How does an antibody grip a surface where hydrophobic side chains sit right beside charged ones? On the ribosome-associated protein L7Ae-like protein from Bacillales, the site centres on a helix, with a loop and a strand alongside. Its leucines and isoleucines need nonpolar cover, while the arginines and acidic residues among them need polar partners or access to water.

Target sequence: MSHGQANQKQTIIGIKQAVKALRKGRVREVILAADADGRLIGDVLSLAEQNGIPVRYEGTRKDLGRAYGIDVGASVIAITE

Starting antibody Fv: VH: EVQLVESGGGLVQPGGSLRLSCAASGFTFSRSEMHWVRQAPGKGLEWVASIFIRYSVTSYADSVKGRFTISADTSKNTAYLQMNSLRAEDTAVYYCARGNLSGGRGSGHYLDYWGQGTLVTVSS VL: DIQMTQSPSSLSASVGDRVTITCRASQSDDTAVAWYQQKPGKAPKLLIYSDSTLQSGVPSRFSGSRSGTDFTLTISSLQPEDFATYYCQQSEYGVFTFGQGTKVEIK

Modelled complex:
């Protein structure tokens, strides 16, 4: 049991929470929806660039919502440790 | 030394098009956020458009959305503002500026370096 | 959208005076404010960002502070070169909003 335990739910969903995590140095990767509103994600992009955090696109907001269990969709997913 | 130099302004008729350029030097352009801000004669500052160059993410003020397009060419270290369907209210000095986001209490983008501006006049 | 209401719209002061310019945001949030100086015929110049952090090369007579939705730029001892128009700026949710400006004239 201890050997196979992984905290696979090390994700943070949403713009405000991703910004908080990025400022704390807890983020290893950022995932963006291809249809994310650029006006809403500027802080995430600036912080990712400043901290050398890789950013990739993965589907639409609907696709990301489905993948991460958010019915209304998600623009930003921050992957932590 | 950071330098930003706008060009491409001029006189254009309503409904016309114009492309502004912002030549950048003194910093890593490809990893930067760049902005266009305009100022109508005798008026205050109005943000127009932004680009986060590495990620190709753009945003626009409602007053220009659908008519203006911001872009960047990293091989030339140059940002552009393509302005279509120009109107009299687009008459302004257009500045390009480099954006930044600082840590600390609260977040907010700020514009740490500005070009000297290029004048666009939309008149019949 | 956030509205930035700047006051006063203009003021006259003497060299050596303490000058205070206020910017009020229409909503309370975590977003920081920047301040710019613009002289006639010139581009704006960043003075202060993150409410109170001085940009490199800006004289220490300039300072900024925040109380709730009220943001203040202070010039502790006005100098002749401080004749200019001053703008506050906020960028919440990717929307850049500038105050209307305050013109400072020196007697």
């Amino acid at each position: 049991m201890s050997h196979g335990q992984a905290n696979q739910k090390q994700t943070i969903i949403g713009i405000k929470q991703a910004v908080k995590a990025l400022r704390k140095g807890r983020v290893r990767e950022v995932i963006l929806a291809a249809d994310a509103d650029g006006r809403l994600i500027g802080d995430v992009l600036s912080l990712a660039e400043q901290n050398g955090i890789p950013v990739r696109y993965e589907g639409t907001r609907k696709d990301l919502g489905r993948a991460y269990g958010i019915d209304v969709g998600a623009s930003v997913i921050a992957i932590t440790e | 030394e950071v330098q930003l130099v706008e060009s491409g302004g001029g006189l254009v008729q309503p409904g016309g098009s114009l492309r502004l350029s912002c030549a950048a030097s003194g910093f890593t352009f490809s990893r930067s956020e760049m902005h266009w801000v305009r100022q109508a004669p005798g008026k205050g500052l109005e943000w127009v458009a932004s680009i986060f160059i590495r990620y190709s993410v753009t945003s626009y003020a409602d007053s220009v959305k659908g008519r203006f397009t911001i872009s960047a060419d990293t091989s030339k270290n140059t940002a552009y503002l393509q302005m279509n369907s120009l109107r009299a209210e687009d008459t302004a000095v257009y500045y390009c500026a480099r954006g930044n986001l600082s840590g600390g209490r609260g977040s907010g983008h700020y514009l740490d370096y500005w070009g000297q501006g290029t004048l666009v006049t939309v008149s019949s | 959208d956030i509205q930035m209401t700047q006051s006063p719209s203009s003021l006259s002061a003497s060299v050596g005076d303490r000058v205070t310019i206020t910017c009020r945001a229409s909503q309370s949030d975590d977003t920081a404010v920047a301040w710019y100086q613009q002289k006639p015929g010139k581009a704006p110049k960043l003075l202060i960002y993150s409410d109170s952090t001085l940009q490199s090369g800006v004289p220490s007579r300039f300072s900024g502070s925040r109380s709730g939705t009220d943001f203040t730029l202070t010039i502790s001892s006005l100098q002749p070169e401080d004749f200019a128009t001053y703008y506050c700026q906020q960028s919440e949710y990717g929307v850049f909003t500038f105050g209307q400006g305050t013109k400072v004239e020196i007697k």

Residues are numbered sequentially along each chain, not by an antibody scheme. Every structure here, and every gain, loss or tie in binding, is computed rather than measured. Each round modifies the running best, initially the starting design.

Q: In round 1, would you keep the heavy-chain S107D variant or drop it?

A: Drop it; predicted binding suffers badly. Heavy-chain S107, in CDR-H3, hydrogen bonds to target D43. Aspartate replaces that hydroxyl donor with a negative charge, which plausibly repels D43, although the variant cannot be placed reliably enough to show this.

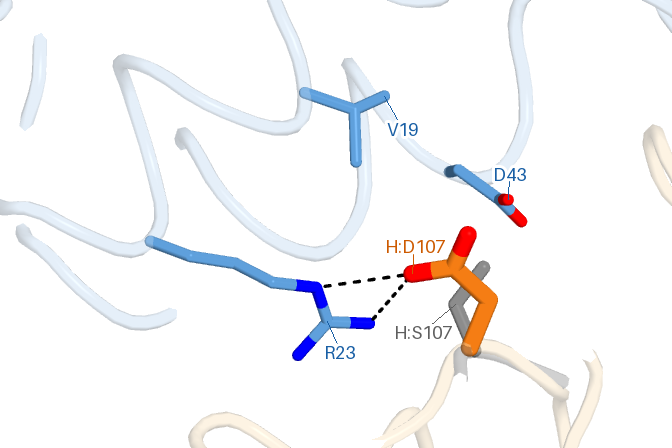
Heavy-chain S107D near target V19, R23 and D43, with the old side chain gray, the new one orange and target residues blue. Throughout, dashed lines are the polar contacts of just the one model drawn; the discussion ignores those that don't recur across predictions.

Q: After heavy-chain G106A in round 2, does the binder attach better than before?

A: No, it is predicted to attach about as before. This CDR-H3 glycine only grazes target R23, and alanine makes no lasting contact. The added methyl group seems tolerated but is not carried forward.

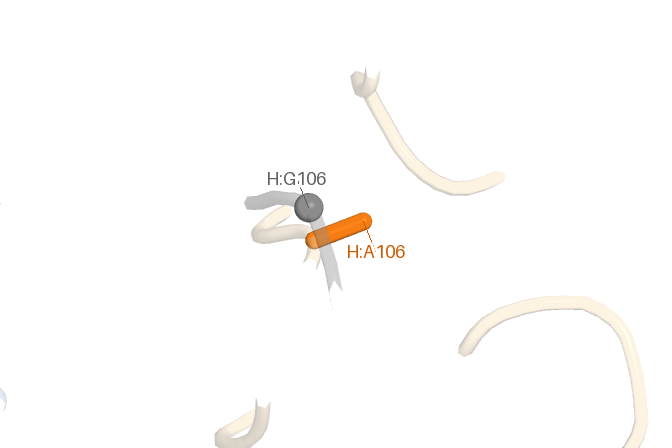
Heavy-chain G106A, with no target residue close enough to draw.

Q: Does round 3's heavy-chain V57F variant show enhanced affinity over the running best?

A: No, predicted affinity is diminished. Valine, in CDR-H2, rests against target I41 and L45. Phenylalanine keeps both and also reaches target L32, A36, G38 and Y57. Touching more residues need not mean fitting better, and the ring may crowd a space that suits valine.

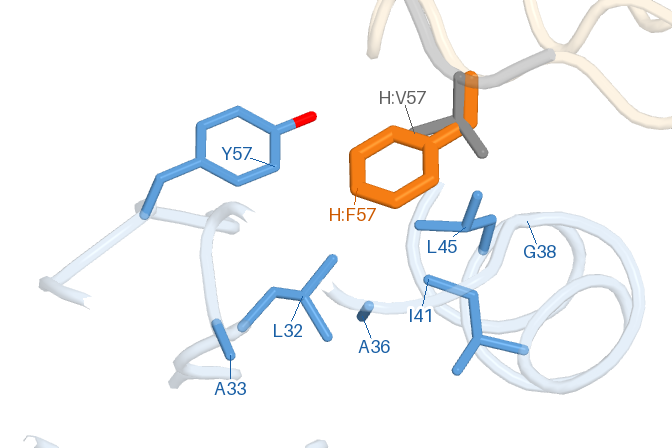
Heavy-chain V57F among target L32, A36, G38, I41, L45 and Y57.

Q: For round 4, suppose heavy-chain L101Y and light-chain A32L are present. Does this make a poorer binder?

A: No, a better one by prediction, and the pair enters the running best. Heavy-chain L101, in CDR-H3, lies against target D43, S46 and L47 and makes a backbone hydrogen bond to target Q50. Tyrosine preserves all this, adds packing against Q50 and hydrogen bonds to target R23. In CDR-H2, heavy-chain Y55 also gains packing against target E49.

Light-chain position 32, in CDR-L1, has no stable target contact before or after. That makes the tyrosine, whose ring and hydroxyl suit a mixed surface, the likelier contributor, but this round does not separate the substitutions.

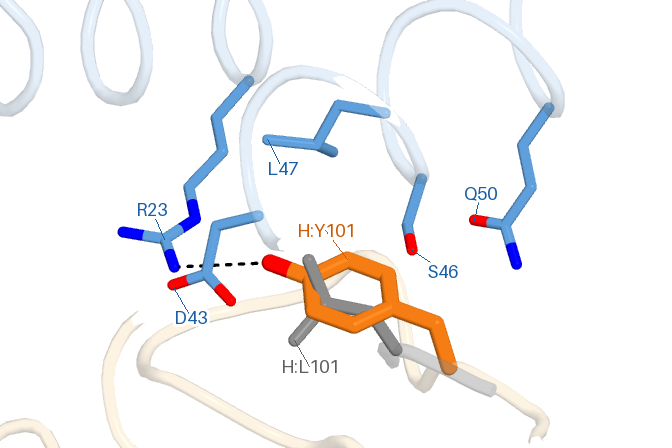
Heavy-chain L101Y with target R23, D43, S46, L47 and Q50.

Q: Round 5 pairs heavy-chain S107L with light-chain G94R. Would you keep the variant or drop it?

A: Drop it; modelled binding falls sharply, and no dependable bound structure emerges. Leucine cannot reproduce the serine's hydrogen bond to target D43. Light-chain G94, in CDR-L3, skims target G42 and D43, where arginine may lack room despite its complementary charge. Either substitution could be responsible.

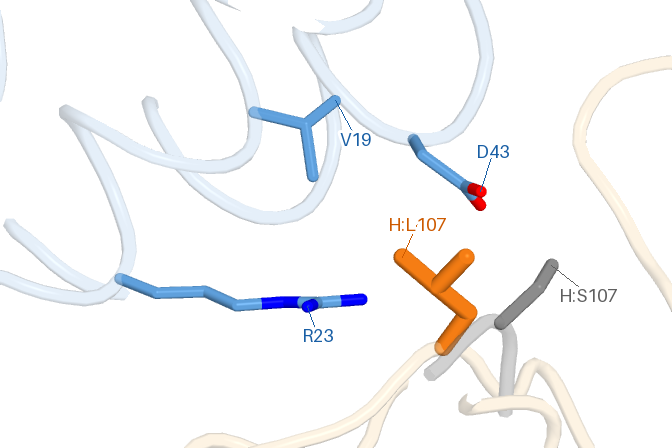
Heavy-chain S107L beside target V19, R23 and D43.

Q: With heavy-chain F52N and S59T in round 6, does the binder attach better?

A: No, it is expected to attach far less well. In CDR-H2, F52 covers target G42 and L45, while S59 sits against target G38 and R39. Asparagine gives up the aromatic surface and threonine adds a branch. Both could hurt, but the variant's placement is uncertain and neither is tested alone.

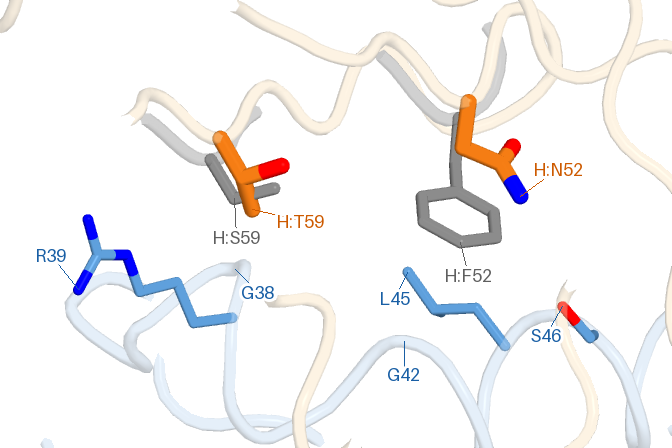
Heavy-chain F52N and S59T with target G38, R39, G42, L45 and S46.

Q: Does heavy-chain S59E, in round 7, enhance affinity over the running best?

A: No, computed affinity is greatly diminished. Glutamate might seem a natural partner for target R39, yet the variant has no trustworthy binding arrangement. Serine lies close to the target loop at G38 and R39, so a longer, charged side chain may not fit.

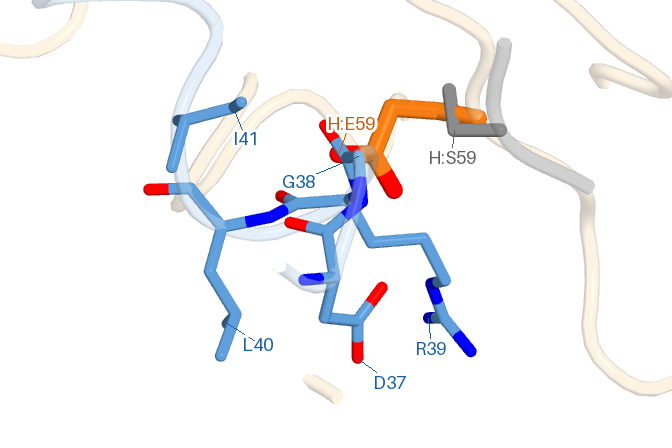
Heavy-chain S59E laid onto the earlier design's pose, near target D37, G38, R39, L40 and I41.

Q: Suppose round 8 introduces heavy-chain F52Y. Does the antibody become a poorer binder?

A: No, it is predicted to be a better one, and becomes the running best. Tyrosine covers target G42 and L45 just as phenylalanine does. Elsewhere, heavy-chain Y60 gains a backbone hydrogen bond to target R39, and heavy-chain H109 settles against target D43. Heavy-chain G104 loses a backbone hydrogen bond to target R23, and light-chain D1 loses a salt bridge to target R39. The new hydroxyl has no evident target partner, so the benefit may come from a small shift across the interface.

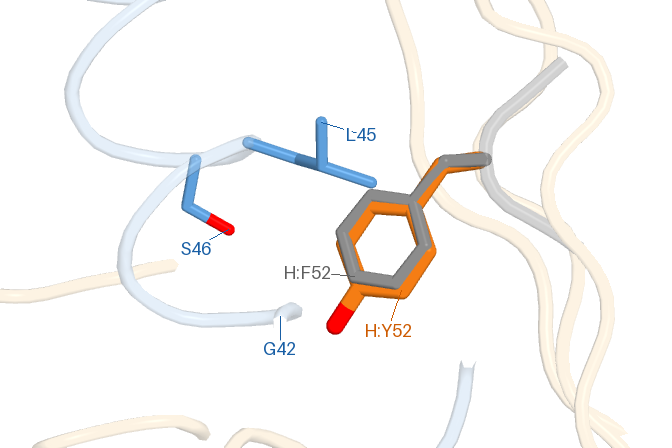
Heavy-chain F52Y with target G42, L45 and S46.

Q: Would you keep or drop round 9's light-chain V95S variant?

A: Either way; predicted binding hardly shifts. This CDR-L3 valine leans on target R39, whereas serine only brushes it, suggesting that the contact contributes little. The running best retains valine.

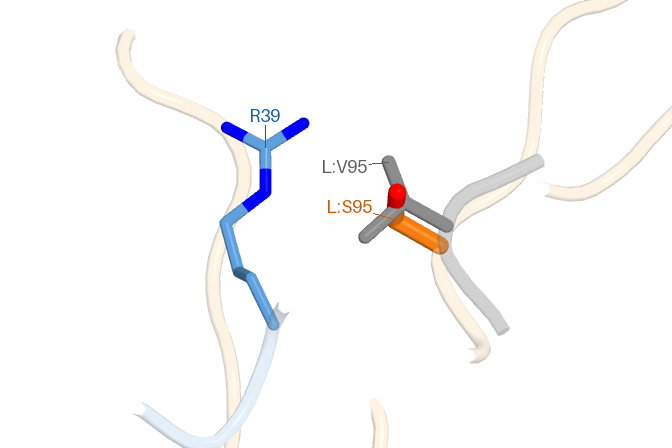
Light-chain V95S beside target R39.

Q: Can you say whether heavy-chain G104W, in round 10, makes the binder attach better?

A: It is modelled to attach less well. Glycine and tryptophan at this CDR-H3 position both make only glancing contact with target R23, and heavy-chain H109 gains a hydrogen bond to target S46. These contacts do not explain the decline; perhaps the loop needs glycine's flexibility.

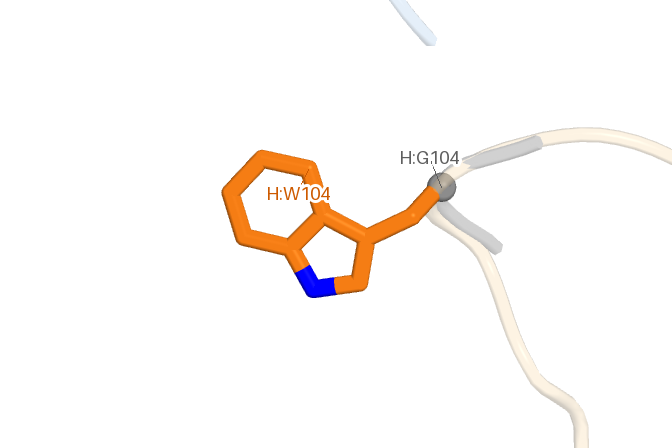
Heavy-chain G104W, with no target residue near enough to show.

Q: In round 11, does the heavy-chain S59Q variant show enhanced affinity over the running best?

A: No, predicted affinity is much diminished. Serine touches target R39 in the running best; glutamine touches both G38 and R39 and hydrogen bonds to the G38 backbone. However, heavy-chain Y60 loses its backbone bond to R39, and heavy-chain Y55 trades its hydrogen bond to target E49 for one to the backbone of target I53. Even without a charge, extra length appears to disturb the surrounding fit.

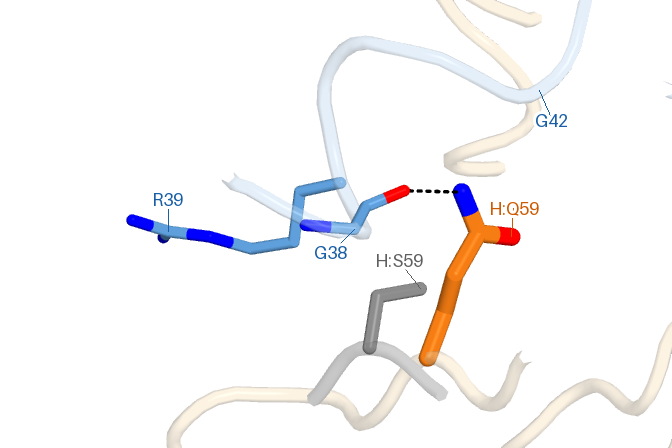
Heavy-chain S59Q with target G38, R39 and G42.

Q: Suppose heavy-chain V57Y and light-chain V95W are present in round 12. Is the binder poorer?

A: Yes, it is predicted to be poorer. The tyrosine keeps valine's contacts with target I41 and L45 and adds G38, while the tryptophan still rests on target R39. The result echoes round 3 and fits the idea that a ring is too bulky at heavy-chain position 57, though the tryptophan may share the blame.

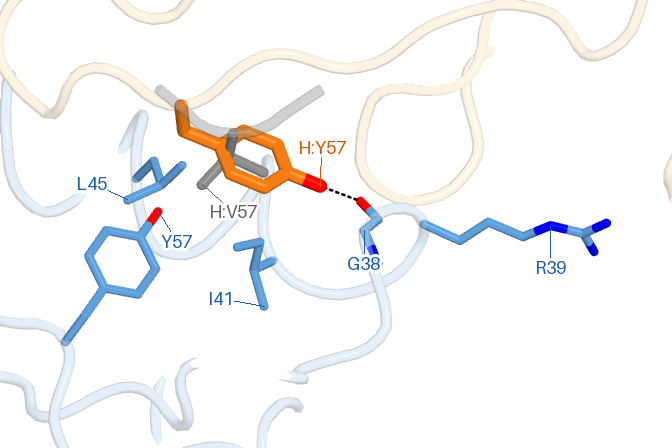
Heavy-chain V57Y among target G38, R39, I41, L45 and Y57.

Q: Round 13 combines heavy-chain Y55H and V57H. Keep or drop?

A: Drop it; computed binding suffers severely. Heavy-chain Y55 lies against target L45, E49 and V55, hydrogen bonds to E49 and makes a backbone hydrogen bond to target Y57. The shorter histidine retains only the L45 and V55 packing.

Heavy-chain H57 keeps valine's contacts, adds packing against target G38, and hydrogen bonds to the G38 backbone and target Y57. Light-chain D1 regains its salt bridge to target R39 and light-chain Y93 reaches target I15, while heavy-chain Y60 loses its bond to R39. Losing the Y55 network plausibly outweighs the additions, but the substitutions are not separated.

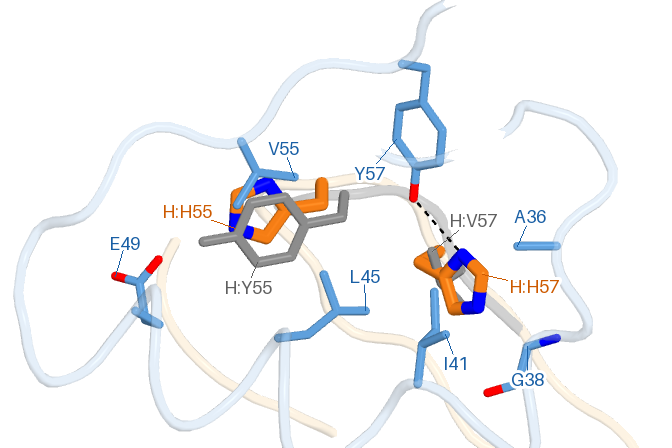
Heavy-chain Y55H and V57H with target G38, I41, L45, E49, V55 and Y57.

Q: After heavy-chain E33Q in round 14, does the binder attach better than before?

A: Yes, it is predicted to attach better, and becomes the running best. Both side chains at this CDR-H1 position hydrogen bond to target S46, and heavy-chain H109 now bonds to S46 too. Glutamine keeps glutamate's reach without its charge, which may make it easier to bury against a helix bearing target D43 and E49.

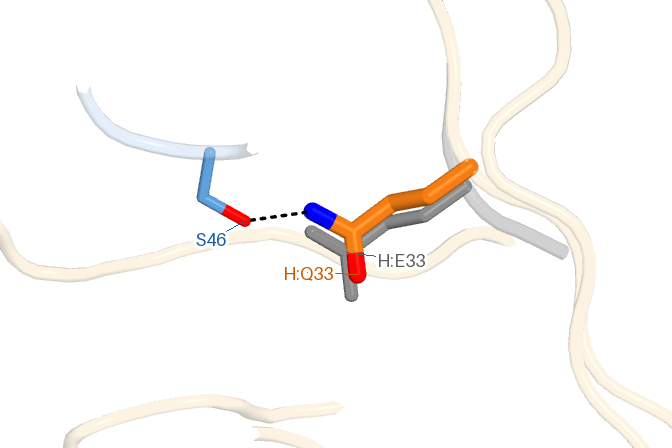
Heavy-chain E33Q beside target S46.

Q: Does round 15's heavy-chain S56Q enhance affinity over the running best?

A: No, modelled affinity is comparable. Serine and glutamine alike only skim target Y57 from CDR-H2, so the longer side chain appears to find nothing useful. Serine stays.

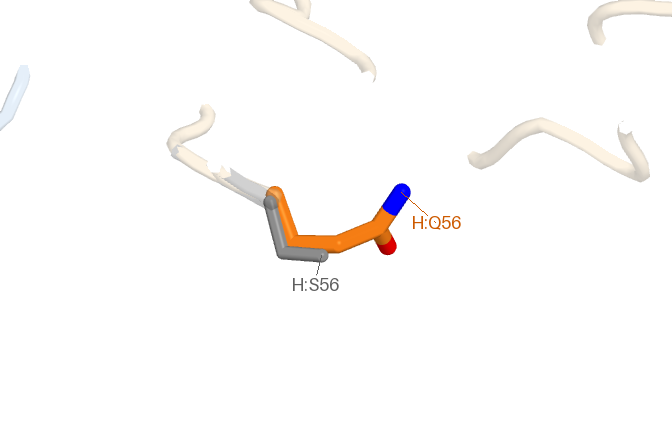
Heavy-chain S56Q, with no target residue within drawing range.

Q: Suppose heavy-chain Y101I is made in round 16. Does this give a poorer binder?

A: Yes, a poorer one by prediction. Isoleucine keeps the packing against target D43, S46 and L47 and the backbone bond to target Q50. It loses the Q50 packing and the hydrogen bond to target R23, the very contacts tyrosine adds in round 4. This single substitution supports a role for the tyrosine itself, which stays.

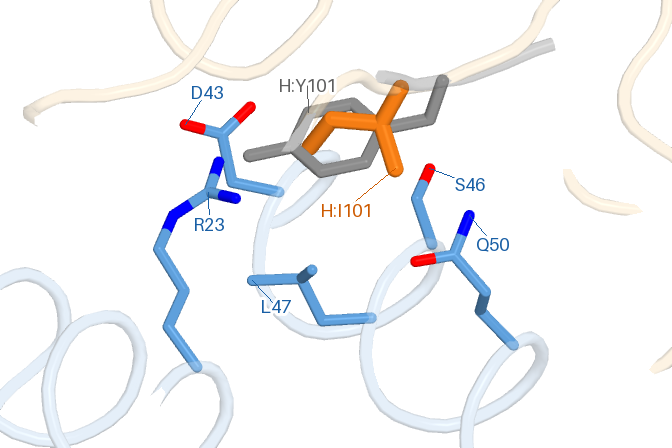
Heavy-chain Y101I with target R23, D43, S46, L47 and Q50.

Q: In round 17, would you keep the heavy-chain S59D variant or drop it?

A: Drop it; predicted binding suffers. Aspartate preserves serine's contacts with target G38 and R39 and forms a salt bridge with R39. Heavy-chain H109 and light-chain Y93 add packing against target S46 and I15, respectively, but heavy-chain K65 now sits near the like-charged R39. That repulsion, or the cost of stripping water from a carboxylate in a tight space, may outweigh the bridge.

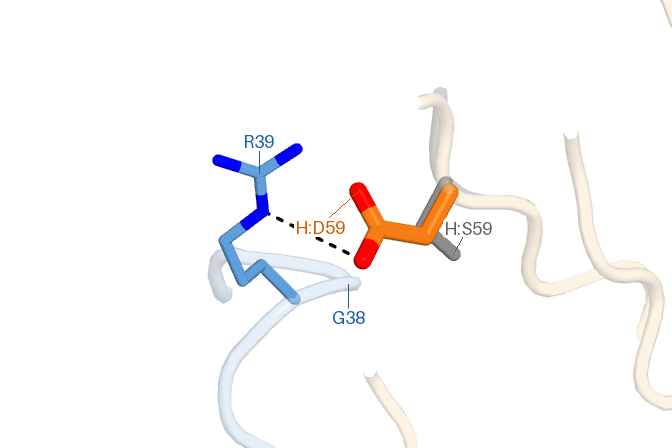
Heavy-chain S59D beside target G38 and R39.

The overall best is the round 14 design, carrying heavy-chain E33Q, F52Y and L101Y with light-chain A32L. It is predicted to bind far better than the start, and its interface is modelled with confidence.

Final sequence: VH: EVQLVESGGGLVQPGGSLRLSCAASGFTFSRSQMHWVRQAPGKGLEWVASIYIRYSVTSYADSVKGRFTISADTSKNTAYLQMNSLRAEDTAVYYCARGNYSGGRGSGHYLDYWGQGTLVTVSS VL: DIQMTQSPSSLSASVGDRVTITCRASQSDDTLVAWYQQKPGKAPKLLIYSDSTLQSGVPSRFSGSRSGTDFTLTISSLQPEDFATYYCQQSEYGVFTFGQGTKVEIK

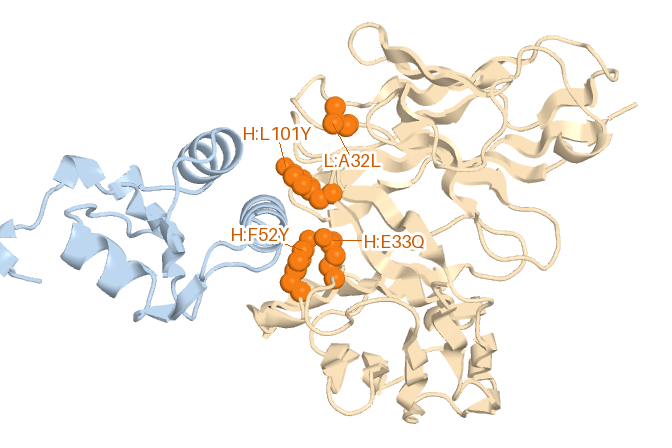
The whole final complex, with the target pale blue, the binder pale orange and side chains that differ from the start as orange spheres.

Against this target, the predictions favor tyrosines at three heavy-chain positions: Y52 over target G42 and L45, Y55 across target L45, E49 and V55, and Y101 along the helix and out to target R23. They also favor uncharged hydrogen-bonding partners, with heavy-chain Q33 at target S46 and heavy-chain S107 at target D43. Heavy-chain H109 bonds to both of those target residues, and salt bridges join heavy-chain R31 and R54 to target E49 and heavy-chain D62 to target R39, though no round tests these four positions.

Small side chains are preferred at heavy-chain V57, S59 and G104, while heavy-chain S56 and G106 and light-chain V95 tolerate the modest changes tried. The predictions argue against rings at heavy-chain position 57, tryptophan at 104, aspartate at 107, and larger side chains at 59, even when one offers a new hydrogen bond or salt bridge.